The target is a DUF596 domain-containing protein from Pseudomonadota, or one domain of it: MPLLIDHIDAIARKKGRGVLFVVFDSFDIGQYEDFPERKKLIKWLEDNHIDYCKCAPIASENGFESYNGQLYLDVCYDENDPVYIKLRDYLENPDGSPRIPGIAFWYLPLEVAMQNKHHDEPGFWEKWAEDF

The starting design, and first lead, is a 78-residue minibinder: SNEDREAIRRIASLIRRIREARREGREEEFRRLVQEAISVIRRYKRRISVFAVMRELKELGVPLNPAIKQFLILLFFQ

Modelled complex:
Amino acid sequence: MPLLIDHIDAIARKKGRGVLFVVFDSFDIGQYEDFPERKKLIKWLEDNHIDYCKCAPIASENGFESYNGQLYLDVCYDENDPVYIKLRDYLENPDGSPRIPGIAFWYLPLEVAMQNKHHDEPGFWEKWAEDF
Amino acid sequence: SNEDREAIRRIASLIRRIREARREGREEEFRRLVQEAISVIRRYKRRISVFAVMRELKELGVPLNPAIKQFLILLFFQ
């Protein structure tokens, strides 16, 4: 079967690190191809020499969802790196909320990408919730 | 729909209550609320927008810190 778009967790495993990506609000933006803010984001990434590619969400047992414009961003998560800071400030308000309506900026840690089927283990979700 | 709006509000309220239970050391309630939140999110994830949940969290004064964002994205985008 031809490979269409890698899931974000597979990209993290290939890179050997946590990965940054963007997702789009499929309920409110219409077709992602026509969403002006996505076009602006892509132009901004190119102007700032940030490599990107399509990605699918985390691999799931619950069937296949259509591609909805998600983009892997080839930037290392590093709170002291000027490229990361510029990207974060473009995509998020200081409180962590989306700055651009309909675009969310997300980080998938490598340890999460490496955990096959661990999401259903007792305590997995509670570990995330401890730091709410 | 009205049911979808109620689910959005319920999920956001559950996340706020999880934070409160953890901060107050109510461990059994914390674990129960986490399991309830997972159940509600899984039931509605294909019907409601995670963006709407994030907006509701902001309305409730709950910060969208990395842990909350990771929890939401992992459940909505699997």
């Amino acid at each position: 079967m031809p490979l269409l778009i890698d899931h974000i967790d597979a990209i993290a495993r290939k890179k050997g690190r946590g990965v940054l990506f963007v997702v789009f609000d499929s309920f409110d933006i219409g077709q992602y191809e026509d969403f002006p803010e996505r076009k602006k984001l892509i132009k901004w990434l190119e102007d700032n020499h940030i490599d990107y590619c399509k990605c699918a969400p985390i691999a799931s047992e619950n069937g296949f969802e259509s591609y909805n414009g998600q983009l892997y961003l080839d930037v290392c998560y590093d709170e002291n790196d000027p490229v990361y800071i510029k990207l974060r400030d473009y995509l998020e308000n200081p409180d962590g909320s989306p700055r651009i309506p309909g675009i969310a900026f997300w980080y998938l840690p490598l340890e999460v990408a490496m955990q096959n089927k661990h999401h259903d283990e007792p305590g997995f979700w509670e570990k995330w919730a401890e730091d709410f | 729909s009205n049911e979808d709006r109620e689910a959005i509000r319920r999920i956001a309220s559950l996340i706020r209550r999880i934070r409160e239970a953890r901060r107050e050391g109510r461990e059994e309630e914390f674990r129960r609320l986490v399991q309830e939140a997972i159940s509600v999110i899984r039931r509605y994830k294909r019907r409601i927008s995670v963006f709407a949940v994030m907006r509701e969290l902001k309305e409730l004064g709950v910060p969208l810190n990395p842990a909350i964002k990771q929890f939401l994205i992992l459940l909505f985008f699997q």

The site spans a set of target strands, including Phe21, Val23 and Trp106, their acidic flanking loops, and a C-terminal stretch bearing Trp125 and Phe132. Every swap is made in the binder, and each candidate is compared with the current lead. All structures, and every rise or fall in binding, are computed predictions that no measurement has confirmed.

The first candidate combines Arg42Leu, Ser49Gln and Leu75Lys. On the target, Arg42 forms a salt bridge with Asp120, Ser49 hydrogen-bonds to Asp25 and touches Phe27, and Leu75 rests against Trp125. Computed binding goes down sharply. No reliable complex emerges, and the loss cannot be assigned to one swap.

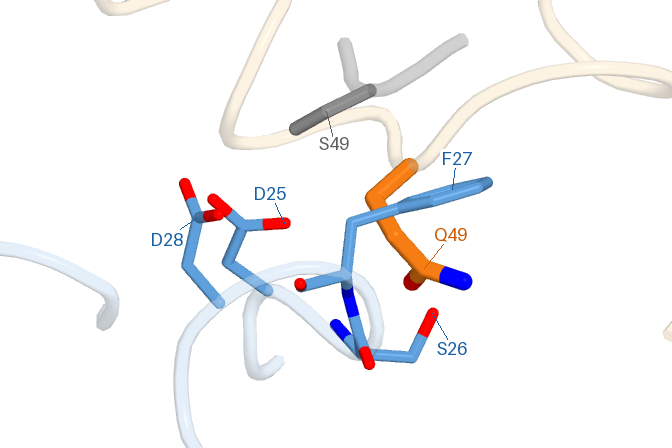
Ser49Gln laid onto the earlier pose near target Asp25 and Phe27, with the old side chain gray, the new one orange and target residues blue. Each close-up shows one of several predicted models, with close polar atoms joined by dashes; some don't hold up in repeat predictions, and the text doesn't count them.

Arg42Glu reverses the charge of the residue paired with target Asp120. Computed binding goes down. The glutamate finds no lasting contact, probably because an acid is repelled by the aspartate that attracted arginine.

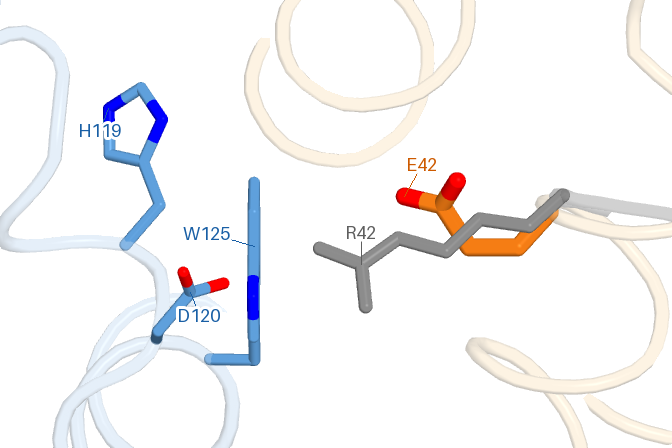
Arg42Glu beside target His119, Asp120 and Trp125.

Next come Ser49Trp, Phe71Leu and Leu75Met together. The serine meets target Asp25 and Phe27, while the other two share target Trp125 and Phe71 also reaches Phe132. Here computed binding goes far down. The binder cannot be placed with confidence; crowding at the loop and a poorer hydrophobic fit are both plausible.

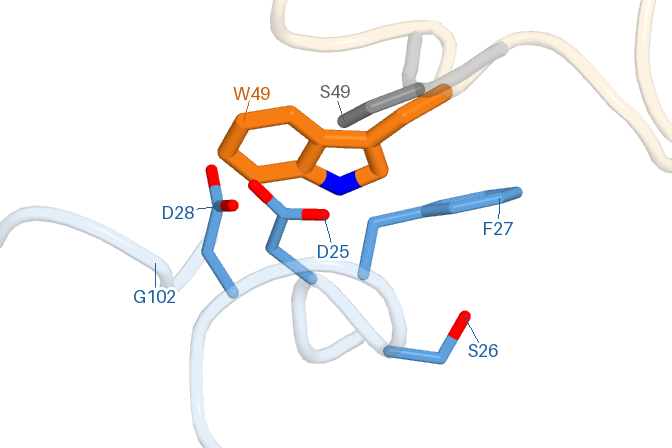
Ser49Trp overlaid on the earlier pose, with target Asp25, Phe27 and Gly102.

Phe51Ile, Gln70Lys and Phe77Ser alter three patches. Phe51 lies against target residues Val23 to Asp25 and Gly102 to Ala104, and Gln70 against target Pro109 and Trp128. Phe77 touches target Val23 and shares a backbone hydrogen bond with Ile58. The combination sends computed binding steeply down, leaving no dependable structure from which to separate the effects.

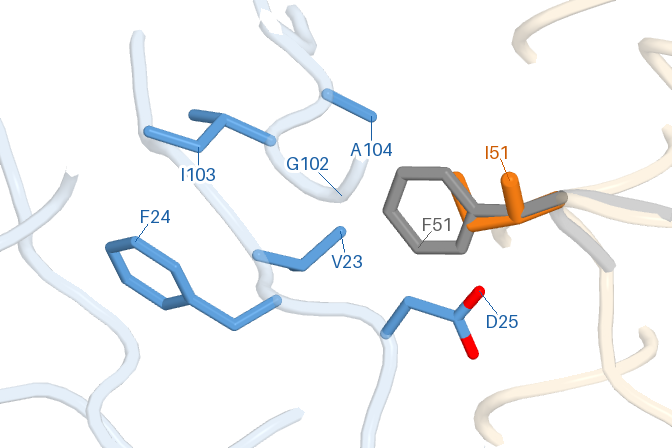
Phe51Ile overlaid on the earlier pose, among target Val23 to Asp25 and Gly102 to Ala104.

Lys69Trp replaces a lysine with three target partners: Glu92 by salt bridge, the Gly96 backbone by hydrogen bond, and Trp106 by packing. Computed binding goes down heavily, and no convincing pose remains. Lysine's slender stem and charged tip likely suit this mixed surface in a way a bulky, neutral ring cannot.

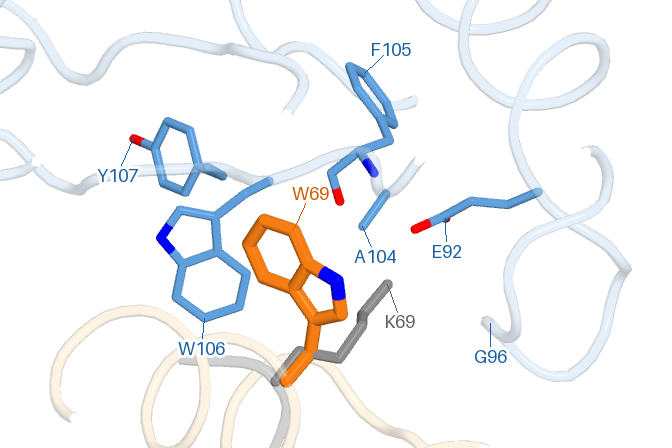
Lys69Trp overlaid on the earlier pose, near target Glu92, Gly96 and Trp106.

Phe51Leu changes only the ring lying between the target segments around Phe24 and Ile103. Computed binding goes down by a wide margin, with the binder's placement uncertain. Leucine is also hydrophobic, so the ring's size and flatness appear to matter.

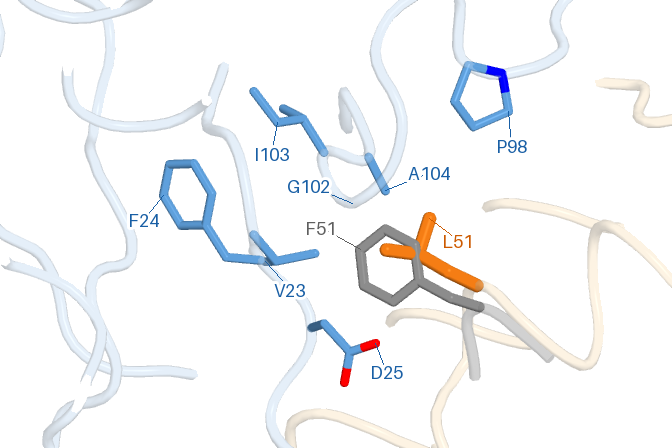
Phe51Leu among target Phe24, Pro98 and Ile103.

Ile73Tyr puts an aromatic side chain where isoleucine contacts target Phe21 and Trp106. Computed binding goes up, and this candidate becomes the current lead. Tyrosine keeps both partners, reaches target Ile58 and hydrogen-bonds to its backbone, although binder Phe77 loses its own bond to that residue. The longer reach and polar tip probably outweigh that loss.

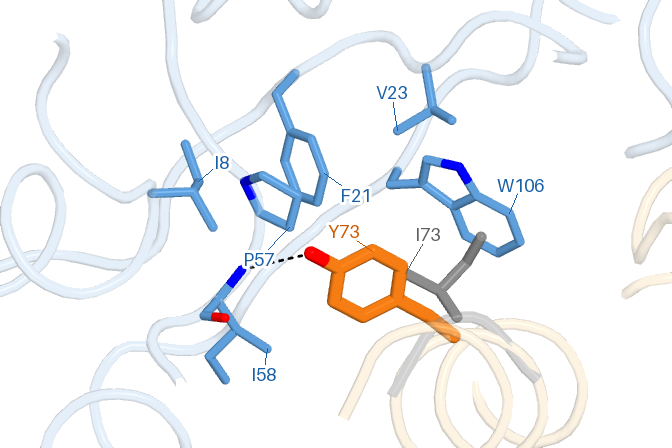
Ile73Tyr with target Phe21, Ile58 and Trp106.

Phe51Tyr adds a hydroxyl to the ring beside target Phe24 and Ile103, which in this lead also touches target Pro98. Computed binding goes sharply down. No trustworthy pose is available, but the pocket may lack either room or a hydrogen-bond partner for the hydroxyl.

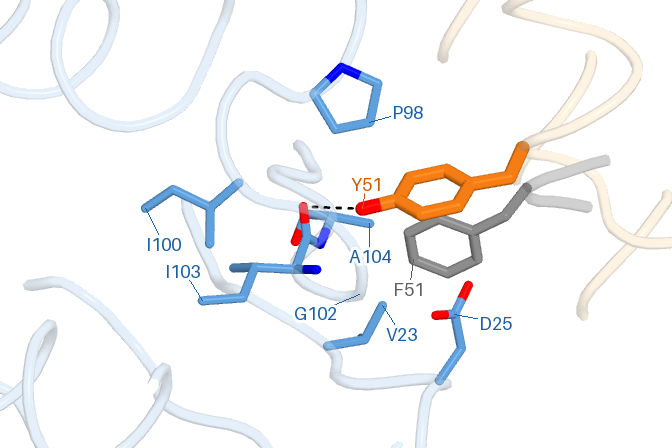
Phe51Tyr among target Val23, Pro98 and Ile103.

Another candidate joins Phe30Ile, Leu64Asn and Phe77Tyr. Phe30 covers target Glu126, Ala129 and Glu130; Leu64 touches target Gly96 and Ser97 and pairs its backbone with that of Asp95; Phe77 contacts target Val23. With these swaps computed binding goes up, and all three join Tyr73 in the current lead. Ile30 only grazes Ala129, Tyr77 stays on Val23, and Asn64 keeps the Asp95 bond while adding one to the Gly96 backbone. Elsewhere, binder Arg31 and Ala67 gain contact with target Glu126 and Phe132 respectively, and binder Leu74 leaves target Phe124. The added hydrogen bond may help, but no swap is isolated.

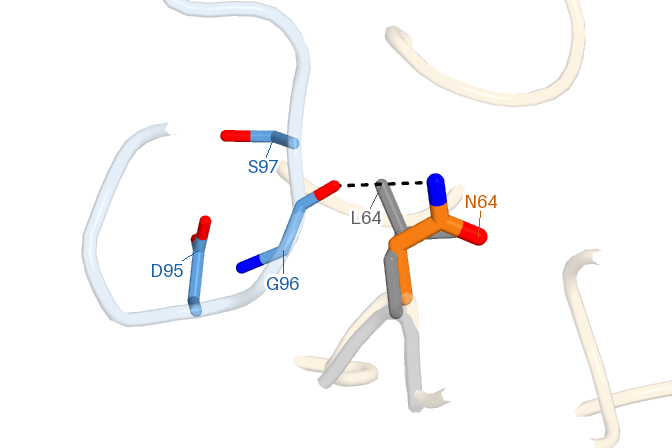
Leu64Asn beside target Asp95, Gly96 and Ser97.

Arg31His shortens the side chain now resting on target Glu126. Computed binding goes down a long way. Histidine hydrogen-bonds to the same glutamate, so the contacts do not explain the drop, though losing positive charge near an acidic helix may contribute.

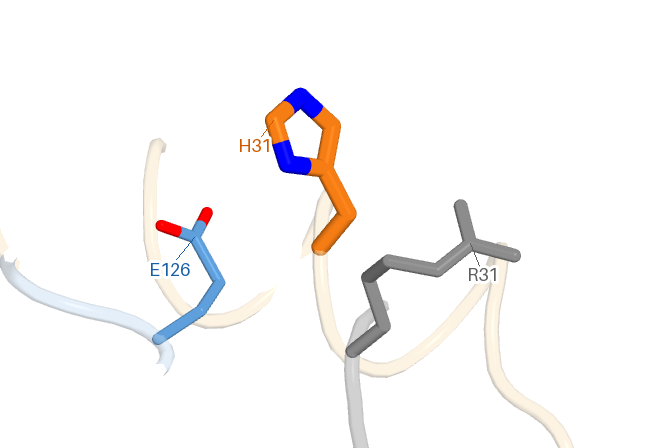
Arg31His beside target Glu126.

Arg22Lys, Ile30Trp and Tyr73Phe are then combined. Arg22 touches target Glu130 and bonds to its backbone, Ile30 brushes target Ala129, and Tyr73 engages target Phe21, Ile58 and Trp106. Computed binding goes down substantially. Lys22 and Trp30 both lie against Ala129 and Glu130, with Trp30 also on target Glu126, while Phe73 contacts target Val23 and Trp106. The hydrogen bonds from positions 22 and 73 vanish, and binder Met54 and Lys69 lose Trp106. Any of these changes could contribute.

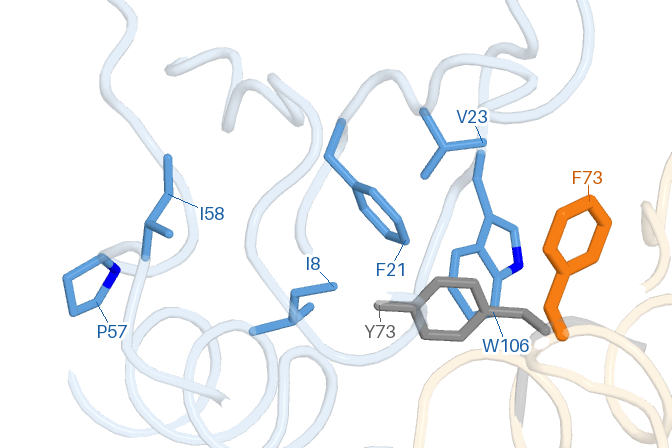
Tyr73Phe with target Phe21, Val23, Ile58 and Trp106.

Ile38Gln, Phe51Glu and Phe71Val replace two neighbors of target Trp125 and the ring beside target Phe24 and Ile103. Computed binding goes far down, and no credible complex forms. An acid near target Asp25 and thinner hydrophobic cover over Trp125 are both likely costs.

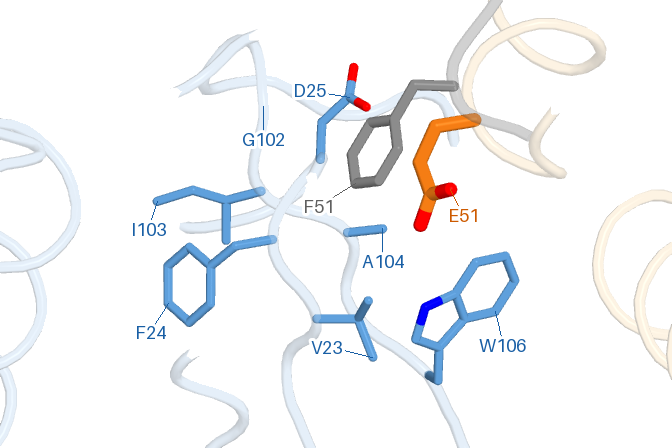
Phe51Glu overlaid on the earlier pose, near target Phe24, Asp25 and Ile103.

Arg22Lys now appears alone, at the contact with target Glu130. Computed binding is essentially unchanged, and the lead keeps arginine. Lysine retains the packing without the backbone hydrogen bond. That bond therefore seems dispensable, and the earlier drop with this swap more likely involves Ile30Trp, Tyr73Phe or both.

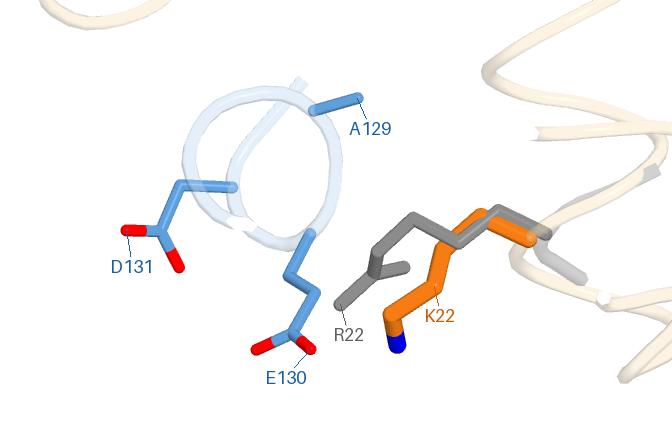
Arg22Lys beside target Ala129, Glu130 and Asp131.

Lys58Gln neutralizes a residue that forms a salt bridge with target Asp95 and a hydrogen bond with Ser97. Computed binding holds about level, and the swap is not carried forward. Glutamine preserves the Ser97 bond, suggesting that this salt bridge adds little.

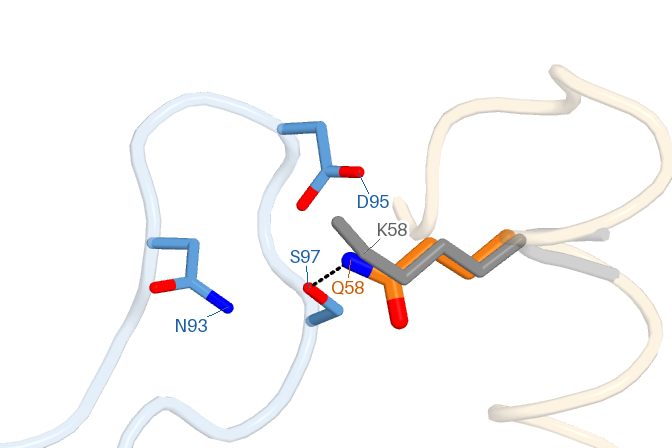
Lys58Gln near target Asp95 and Ser97.

Gln78Leu changes the binder's terminal residue, which touches and hydrogen-bonds to target His119. There is little change in computed binding, so glutamine stays. Leucine contacts target Ile58 and His119, and its backbone bonds to target Ser60 and Asn62, apparently an even trade.

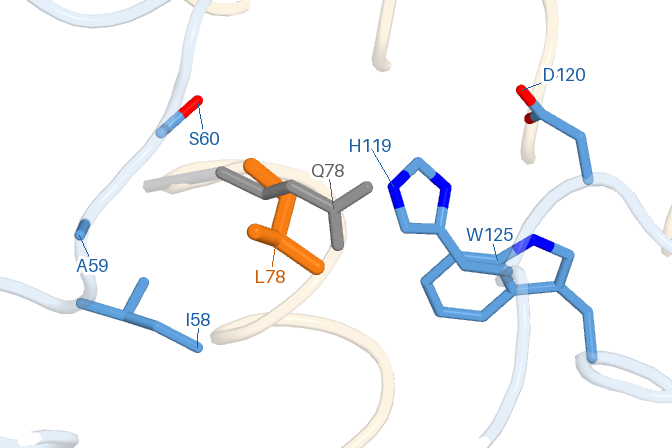
Gln78Leu with target Ile58, Ser60 and His119.

Ser49Met lengthens the loop residue that bonds to target Asp25 and touches Phe27. Computed binding goes down steeply, with no well-defined pose. Methionine cannot donate that hydrogen bond and may be too large; bulk could also have hurt the candidates carrying glutamine or tryptophan here.

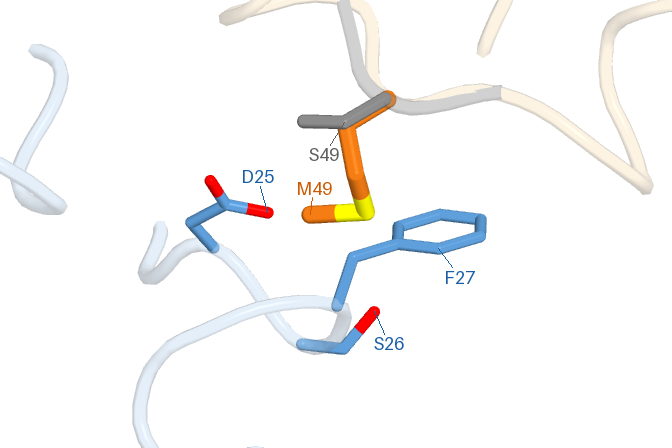
Ser49Met overlaid on the earlier pose, beside target Asp25, Ser26 and Phe27.

Tyr77Leu exchanges the ring on target Val23 for a branched side chain. Computed binding goes down. Leucine contacts target Phe21 and Trp106 instead, while binder Tyr73 gains target Leu108 but loses its bond to the Ile58 backbone. A ring at position 77 may help hold Tyr73 in place.

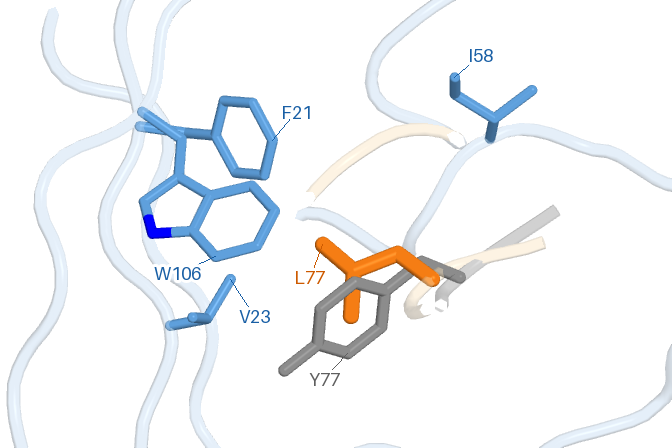
Tyr77Leu among target Phe21, Val23, Ile58 and Trp106.

The best design overall carries Phe30Ile, Leu64Asn, Ile73Tyr and Phe77Tyr, and its predicted binding is far better than that of the start: SNEDREAIRRIASLIRRIREARREGREEEIRRLVQEAISVIRRYKRRISVFAVMRELKELGVPNNPAIKQFLYLLFYQ

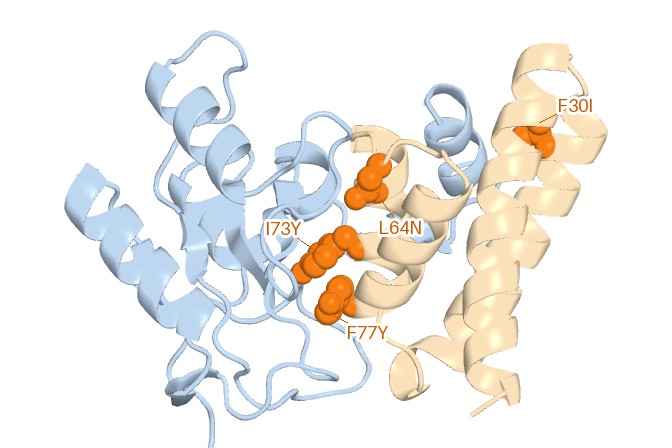
The final complex, with the target pale blue, the binder pale orange and side chains that differ from the start as orange spheres.

Against this target, the predictions favor a binder with phenylalanine at 51, a small hydrogen-bonding serine at 49, and lysine at 69 spanning target Glu92 and Trp106. They favor tyrosine at 73, reaching the target Ile58 backbone, an aromatic neighbor at 77, and arginines at 31 and 42 facing target Glu126 and Asp120. Binder Ile30 and Asn64 are supported only as part of a combination, as is keeping hydrophobic Ile38, Phe71 and Leu75 around target Trp125. Positions 22, 58 and 78 each tolerate the one alternative tried. The changes to avoid, on this computed evidence, are bulk at 49 or 69, an acid at 42, histidine at 31, leucine at 77, and even close substitutes for Phe51.